# Editing a nanobody against an RNA-binding S4 domain protein

The target was an RNA-binding S4 domain protein from Acidobacteriota: MRLDLFLKKVLIIKRRTLSQELIKSGRVFVNGSIAKPGKDIKEGDIIIFPLRKKKLTIKVKQIPKGNVKKGDELNYYEVLKEENIDE

The starting nanobody, numbered sequentially rather than by an antibody scheme: DVQLVESGGGLVQAGGSLGLSCAASGTISSINVMGWYRQAPGKQREMVATSASNGITIYADSAKGRFTISRDNAKNTVYLQMNSLKPEDTAVYYCNYLGAITRYNSADYWGQGTQVTVSS

In silico complex, binder last:
């Protein structure tokens, strides 16, 4: 599944276009490499990205096959770390 | 830790050209992204162009065809050549360095910014 779609599907980002803008900013890593919006995401991948005023590190648990219900999103990823960003 | 030294800003007439330079020093990761962001008064900081250590280059739509980012990996330096400048390009231009430390950690550094002013 594309990275930009994954972040939208698991309810991290509301719109796919906002997900693409985030990734295109050059501030998203997948497994220690700079990500593109079309990066293929799989189970076990580590994603580092800024969201709001925080830097999040997540591990992909599973790829969604359909719509994800609010409240179920943590079936799909684990939050390993949250760090506050100083601007 | 990484220090960034920017140079090349200034005042230029519309239609003119200007070159920016940013040299990184200190503990430089082999996997990094360096680039240029800008902030006009009353606006949010926006990406202009980035150059990754793996050769990936990204331009904002507003920069495509007019601006060229390049890098010298031996000097850990990134350059932005700005041609066909418009008054709308007036902003403080910031150098940014983002390096992967491990698969679980990254480091982010910003320059102090250099003013680019394009007069009509």
């Amino acid at each position: 599944m594309r990275l930009d779609l994954f972040l939208k599907k698991v309810l991290i980002i509301k719109r796919r276009t906002l997900s693409q803008e985030l990734i295109k900013s050059g501030r998203v890593f997948v497994n220690g490499s700079i990500a593109k919006p079309g990066k293929d995401i799989k189970e076990g991948d580590i994603i580092i990205f800024p969201l709001r005023k925080k830097k999040l590190t997540i591990k992909v648990k599973q790829i969604p096959k359909g719509n994800v219900k609010k409240g179920d999103e943590l079936n799909y990823y684990e939050v390993l770390k949250e760090e506050n960003i100083d601007e | 830790d990484v220090q960034l030294v920017e140079s090349g800003g200034g005042l230029v007439q519309a239609g003119g050209s200007l070159g920016l330079s940013c040299a990184a020093s200190g503990t430089i990761s082999s996997i990094n992204v360096m680039g240029w962001y800008r902030q006009a008064p009353g606006k949010q900081r926006e990406m202009v162009a980035t150059s990754a250590s793996n050769g990936i280059t990204i331009y904002a739509d507003s920069a495509k065809g007019r601006f060229t980012i390049s890098r010298d990996n031996a000097k850990n330096t990134v350059y932005l050549q700005m041609n066909s400048l418009k008054p709308e390009d007036t902003a403080v231009y910031y150098c940014n360095y983002l390096g992967a430390i491990t698969r679980y950690n990254s480091a982010d550094y910003w320059g102090q910014g250099t003013q680019v002013t394009v007069s009509s």

Every structure and every verdict on binding here came from computation, and none from experiment.

## V33L, R103N and Y104I

Let's begin with V33L, R103N and Y104I, which together left predicted affinity far lower than at the start. In CDR1, Val33 had rested on the target's Ile34. In CDR3, Arg103 had lain against the target's Asn31, while Tyr104 touched Ile46 and Leu80 and made a backbone hydrogen bond to Lys81. The mutant could not be placed reliably, and we cannot single out one edit.

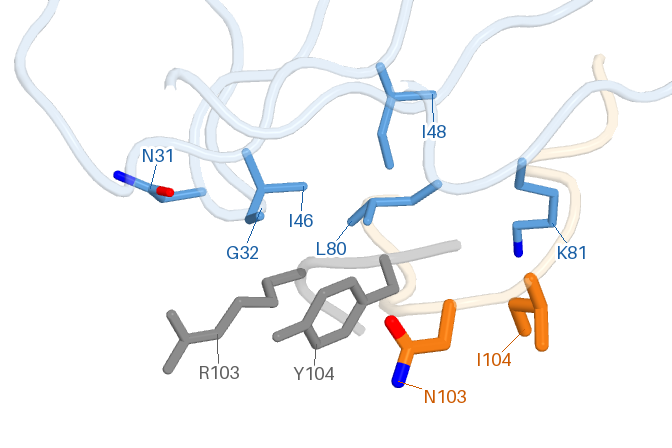
Y104I and R103N on the earlier pose near Asn31, Ile46 and Leu80, with old side chains gray, new ones orange and target residues blue. Dashes in these pictures mark polar contacts in a single prediction; the discussion ignores those that don't recur across predictions.

## V33T

With V33T, again made on the starting design, the modelled interaction got much weaker. Threonine keeps valine's branched shape but trades a methyl for a hydroxyl. That may have spoiled the greasy contact with the target's Ile34 in this setting, though there was no dependable structure to check.

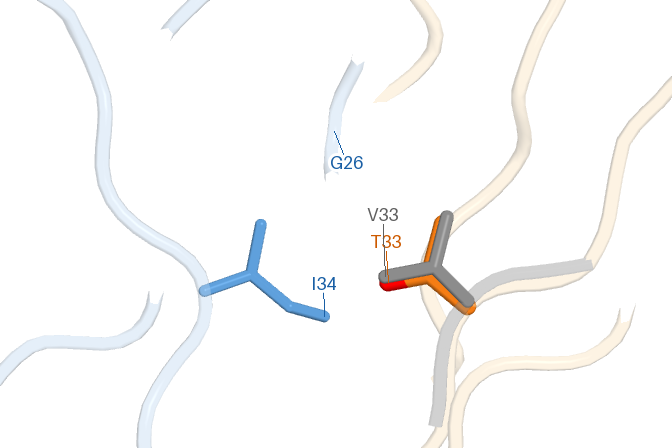
V33T laid onto the earlier pose beside the target's Gly26 and Ile34.

## V33G, L98V and G99A

Combining V33G, L98V and G99A also gave far lower predicted affinity. Glycine removed the side chain that had met the target's Ile34. In CDR3, valine shortened the one lying on the target's Arg27 and Phe29, and alanine added a methyl where Gly99 had only grazed Phe29. Any of these could explain why the binding mode became uncertain, and we kept the starting design.

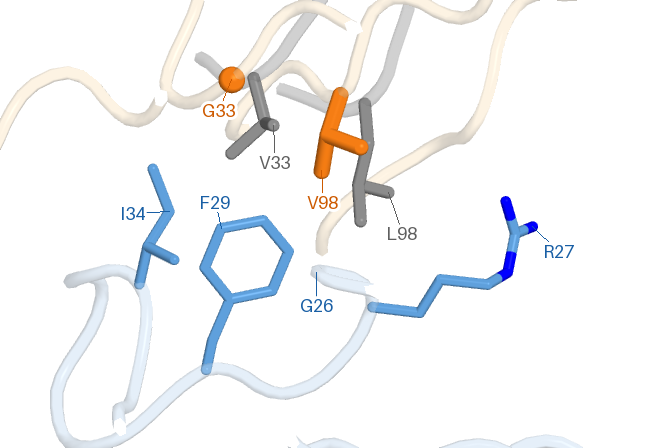
L98V and V33G on the earlier pose, with the target's Gly26, Arg27, Phe29 and Ile34.

## I56R

Next came I56R, and the modelled interaction got stronger. Ile56, in CDR2, had leaned on the target's Lys36, whereas arginine hydrogen-bonded to the backbone of Ala35. A long side chain tipped with donors can reach an exposed carbonyl, which probably suited this loop better than a purely hydrocarbon contact. This mutant became the best design so far.

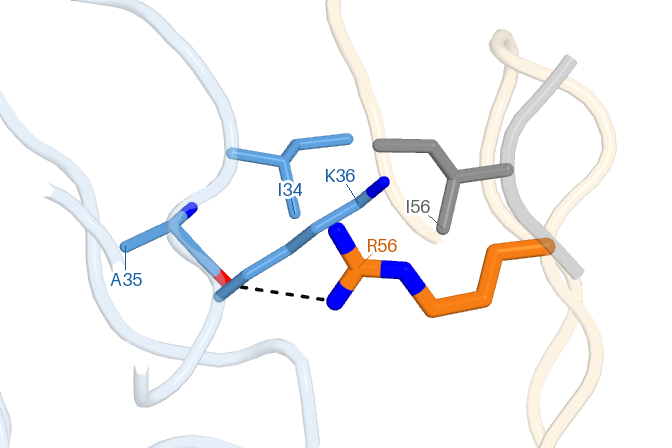
I56R beside the target's Ile34, Ala35 and Lys36.

## R56N, R103P and S106L

Predicted affinity fell steeply with R56N, R103P and S106L. Look at what these residues had been doing. Arg56 reached the target's Ala35, Arg103 now hydrogen-bonded to Asn31 and the Gly44 backbone, and Ser106 touched Phe29 and bonded to Lys55. Asparagine is shorter than arginine, proline has no donor, and leucine has no hydroxyl. Several anchors were disturbed together, and no trustworthy arrangement emerged.

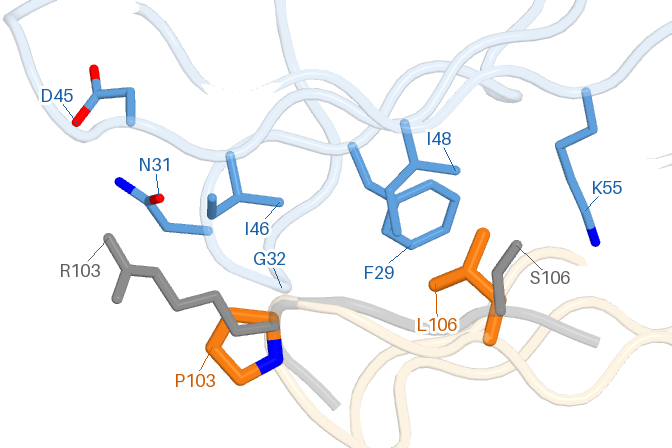
R103P and S106L near the target's Phe29, Asn31, Ile46 and Lys55.

## L98E

L98E made the modelled interaction far weaker. Leu98 had been lying against the target's Arg27 and Phe29. You might expect glutamate to pair with that arginine, but no convincing complex formed. The likely cost was putting a charge, which prefers water, where a nonpolar side chain had covered an aromatic ring.

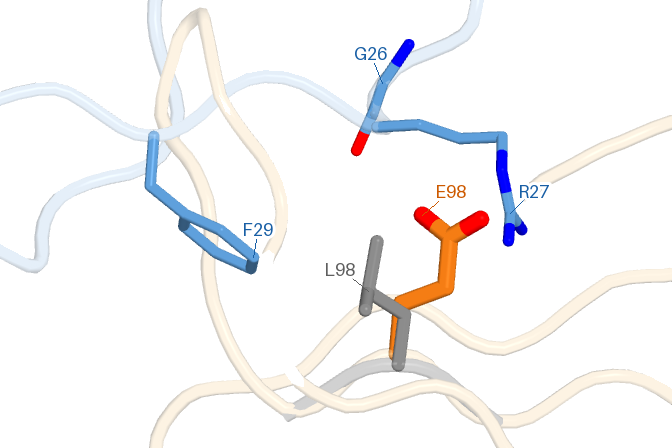
L98E laid onto the earlier pose by the target's Arg27 and Phe29.

## A100V

For A100V, predicted affinity was lower than for the best design so far. This CDR3 residue touched the target's Phe29 and Gly32 both as alanine and as valine, so the contacts do not explain the loss. Perhaps the branched side chain was a tight fit. Ala100 stayed.

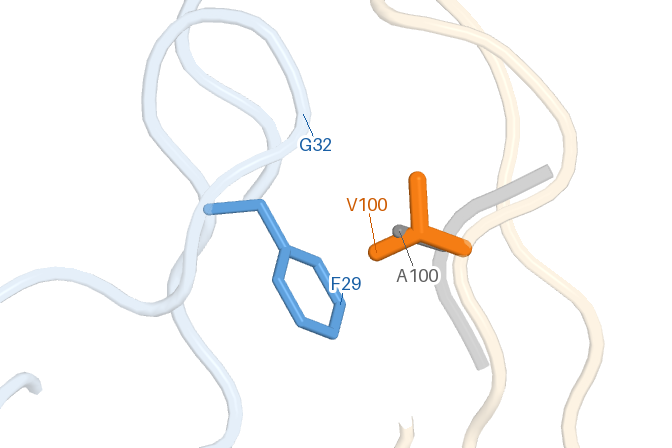
A100V against the target's Phe29 and Gly32.

## I58Y

I58Y raised predicted affinity. Ile58, in CDR2, had only brushed the target's Lys24, Ser25 and Gly26. Tyrosine settled against Glu21, Lys24 and Ser25, its broad ring apparently reaching a helix surface that isoleucine left mostly uncovered.

The rest of the interface shifted too. The nanobody's Ile31 met the target's Ser33, Val33 met Gly26, and Thr50 hydrogen-bonded to the Ser25 backbone. Meanwhile the target's Arg27 lost its hydrogen bond from Asn96 and its salt bridge with Asp108. We carried Tyr58 forward alongside Arg56.

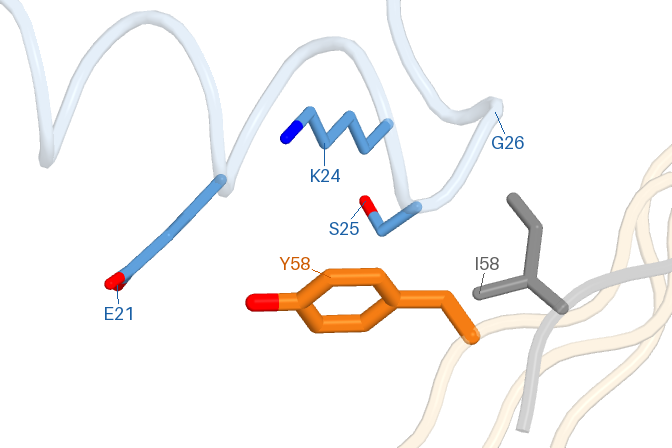
I58Y alongside the target's Glu21, Lys24, Ser25 and Gly26.

## S106G

After S106G, the modelled interaction was much weaker. Ser106, in CDR3, had nestled against the target's Phe29 and Ile48 and held Lys55 through both backbone and side chain. Glycine can still make a backbone bond, but it fills no space and loosens a loop. Either effect might be why the mutant found no well-defined position.

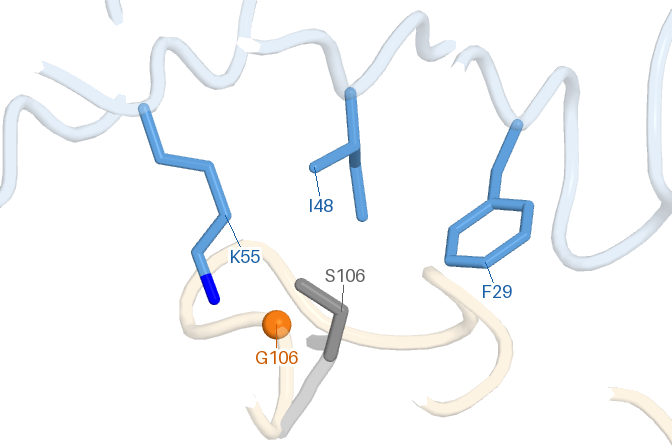
S106G on the earlier pose near the target's Phe29, Ile48 and Lys55.

## N54Y

A large drop in predicted affinity followed N54Y. Asn54, in CDR2, had scarcely reached the target's Ile34, and the tyrosine mutant had no reliable placement. So slight a contact explains little. The ring may have lacked room, or asparagine may have been supporting the turn of the loop.

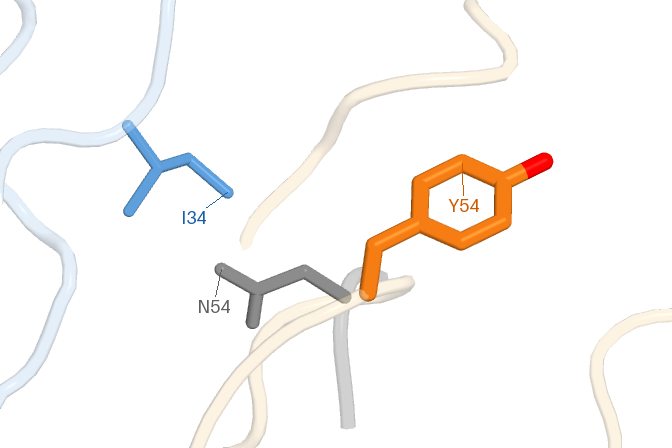
N54Y laid onto the earlier pose next to the target's Ile34.

## S53V

Next door, S53V weakened the modelled interaction sharply. Ser53 also sat at the very edge of the target's Ile34. Valine could in principle offer a hydrophobic partner, yet the complex became uncertain. Again the contacts give no answer, although a branched residue might have disturbed the shape of CDR2.

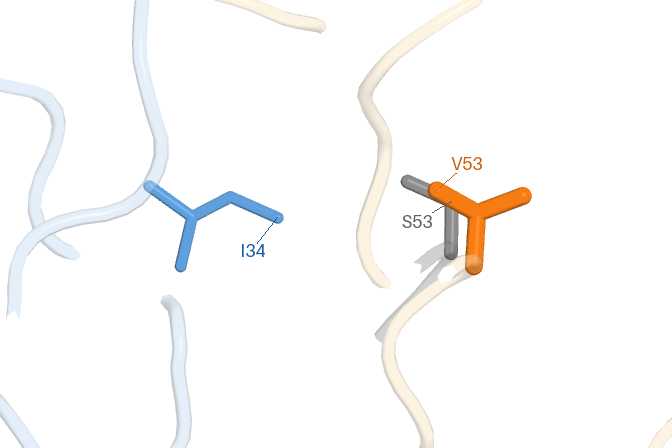
S53V on the earlier pose, also beside the target's Ile34.

## L98Q

With L98Q, predicted affinity came out far lower. Leucine's contacts with the target's Arg27 and Phe29 gave way to an unresolved binding mode. Glutamine is neutral, so charge alone is unlikely to explain the earlier glutamate result. Together they suggest that this spot disfavored a polar tip on a flexible chain.

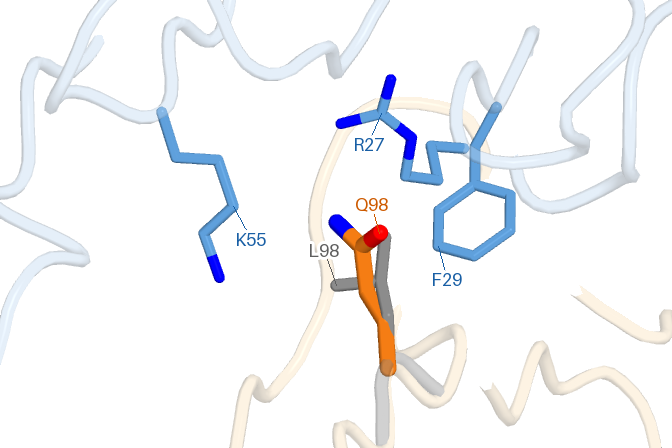
L98Q laid onto the earlier pose among the target's Arg27, Phe29 and Lys55.

## Y104D

The modelled interaction got far weaker with Y104D. Tyr104 had covered the target's Ile46 and Leu80, a hydrophobic pair on its strands. Aspartate is short and charged, so it probably could neither cover them nor sit comfortably beside them. The mutant yielded no credible complex.

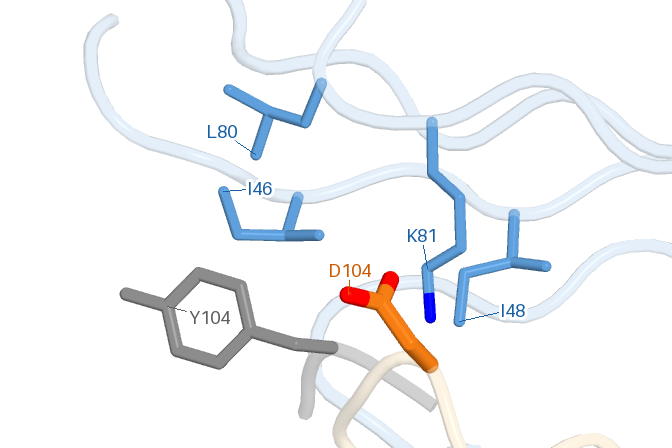
Y104D on the earlier pose, facing the target's Ile46, Ile48, Leu80 and Lys81.

## G99F, R103T and Y104D

G99F, R103T and Y104D together left predicted affinity far below the best design so far, with no settled structure. Phenylalanine added bulk where Gly99 had skimmed the target's Phe29, and threonine replaced the long arginine that reached Asn31, Gly44 and Ile46. Since Y104D alone had already caused a large loss, we learn little about the other edits.

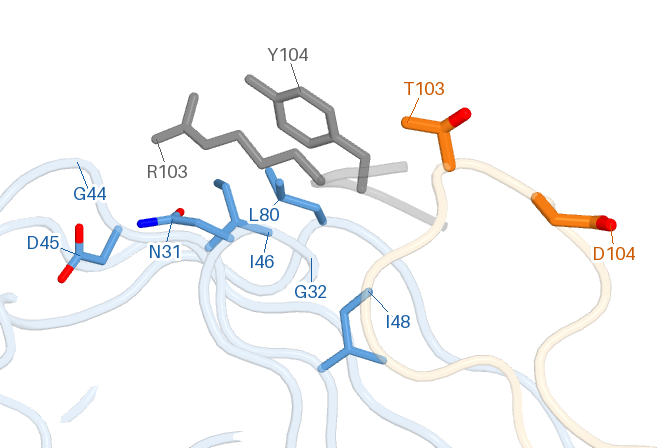
R103T and Y104D on the earlier pose near the target's Asn31, Gly44, Ile46 and Leu80.

## L98F

L98F strengthened the modelled interaction. Phenylalanine kept leucine's contacts with the target's Arg27 and Phe29 and extended to Pro50 and Lys55. An aromatic face can pack well against another ring, against proline, and along the stems of arginine and lysine, so it plausibly filled this site more completely. Phe98 joined Arg56 and Tyr58 in the best design so far.

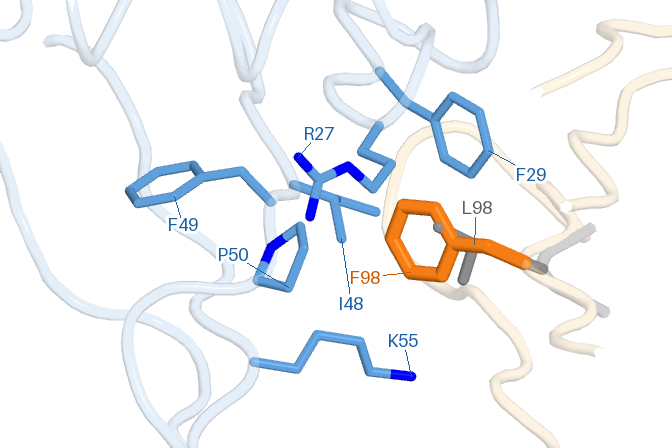
L98F among the target's Arg27, Phe29, Pro50 and Lys55.

## R103P

On its own, R103P gave lower predicted affinity. Arg103 had hydrogen-bonded to the target's Asn31 and Gly44 backbone while packing against Asn31 and Ile46. Proline retained only a packing contact with Asn31. Elsewhere, the nanobody's Asp108 regained its salt bridge to Arg27 and left Ile85. That apparently did not make up for arginine's reach and donors, and we kept Arg103.

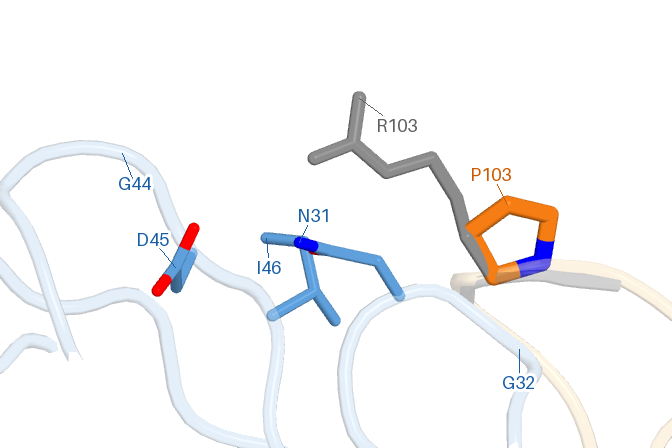
R103P near the target's Asn31, Gly44 and Ile46.

## V33T, F98W and S106V

With V33T, F98W and S106V, predicted affinity was higher. Trp98 kept all of phenylalanine's partners, added the target's Phe49, and hydrogen-bonded to the Arg27 backbone, something the indole NH makes possible. Thr33 let go of the target's Ile34 but stayed on Gly26 and bonded to its backbone. Val106 gave up serine's packing and side-chain bond with Lys55, keeping the backbone bond and the contacts with Phe29 and Ile48. Elsewhere, the nanobody's Ala100 left Gly32 and Asp108 left Ile85.

Notice that V33T alone had been very costly in the starting design. Its surroundings may have changed enough to accommodate it, or its companions may have offset a cost. We cannot divide the credit, and all three edits were kept.

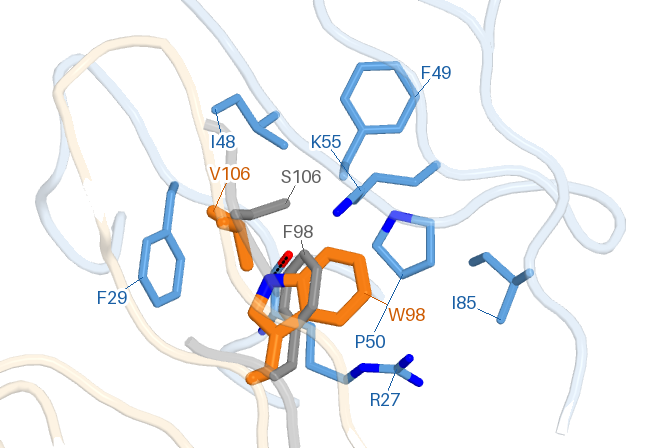
F98W and S106V with the target's Arg27, Phe29, Ile48, Phe49, Pro50 and Lys55.

## The final design

That mutant was the best overall, carrying V33T, I56R, I58Y, L98W and S106V. Its interface was confidently modelled, and its predicted affinity was far higher than at the start.

Here is its sequence: DVQLVESGGGLVQAGGSLGLSCAASGTISSINTMGWYRQAPGKQREMVATSASNGRTYYADSAKGRFTISRDNAKNTVYLQMNSLKPEDTAVYYCNYWGAITRYNVADYWGQGTQVTVSS

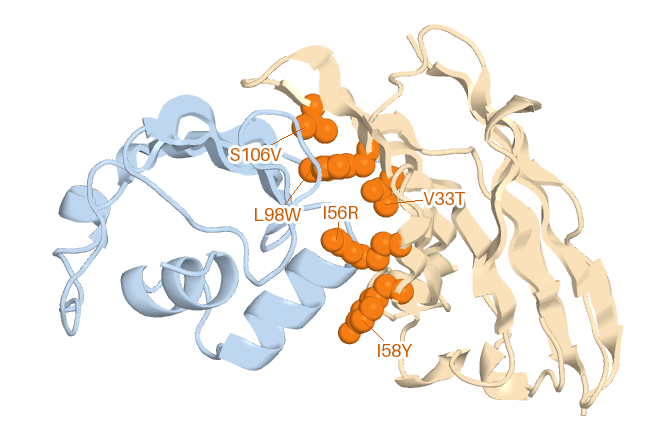
The final complex, with the target pale blue, the nanobody pale orange and side chains that differ from the start as orange spheres.

## What this target wants from a binder

The predictions favored a CDR3 that covered the target's Phe29 and its neighbors. That meant a large aromatic at nanobody position 98, alanine at 100, and a compact side chain at 106 whose backbone bonded to the target's Lys55. They also favored Arg103 reaching the target's Asn31 and Gly44, and Tyr104 covering Ile46 and Leu80.

In CDR2, they favored a long donor at 56 for the target's Ala35 backbone and an aromatic at 58 against Lys24 and Ser25. The nanobody's Thr33, Tyr37 and Thr50 added hydrogen bonds to the target's Gly26, Arg27 and Ser25 respectively, though threonine at 33 was favored only in combination.

The edits to avoid, going by the predictions, were glutamate or glutamine at 98, valine at 100, proline at 103, aspartate at 104 and glycine at 106. Valine at 53 and tyrosine at 54 were also strongly disfavored, so a residue that hardly met the target was not necessarily free to change.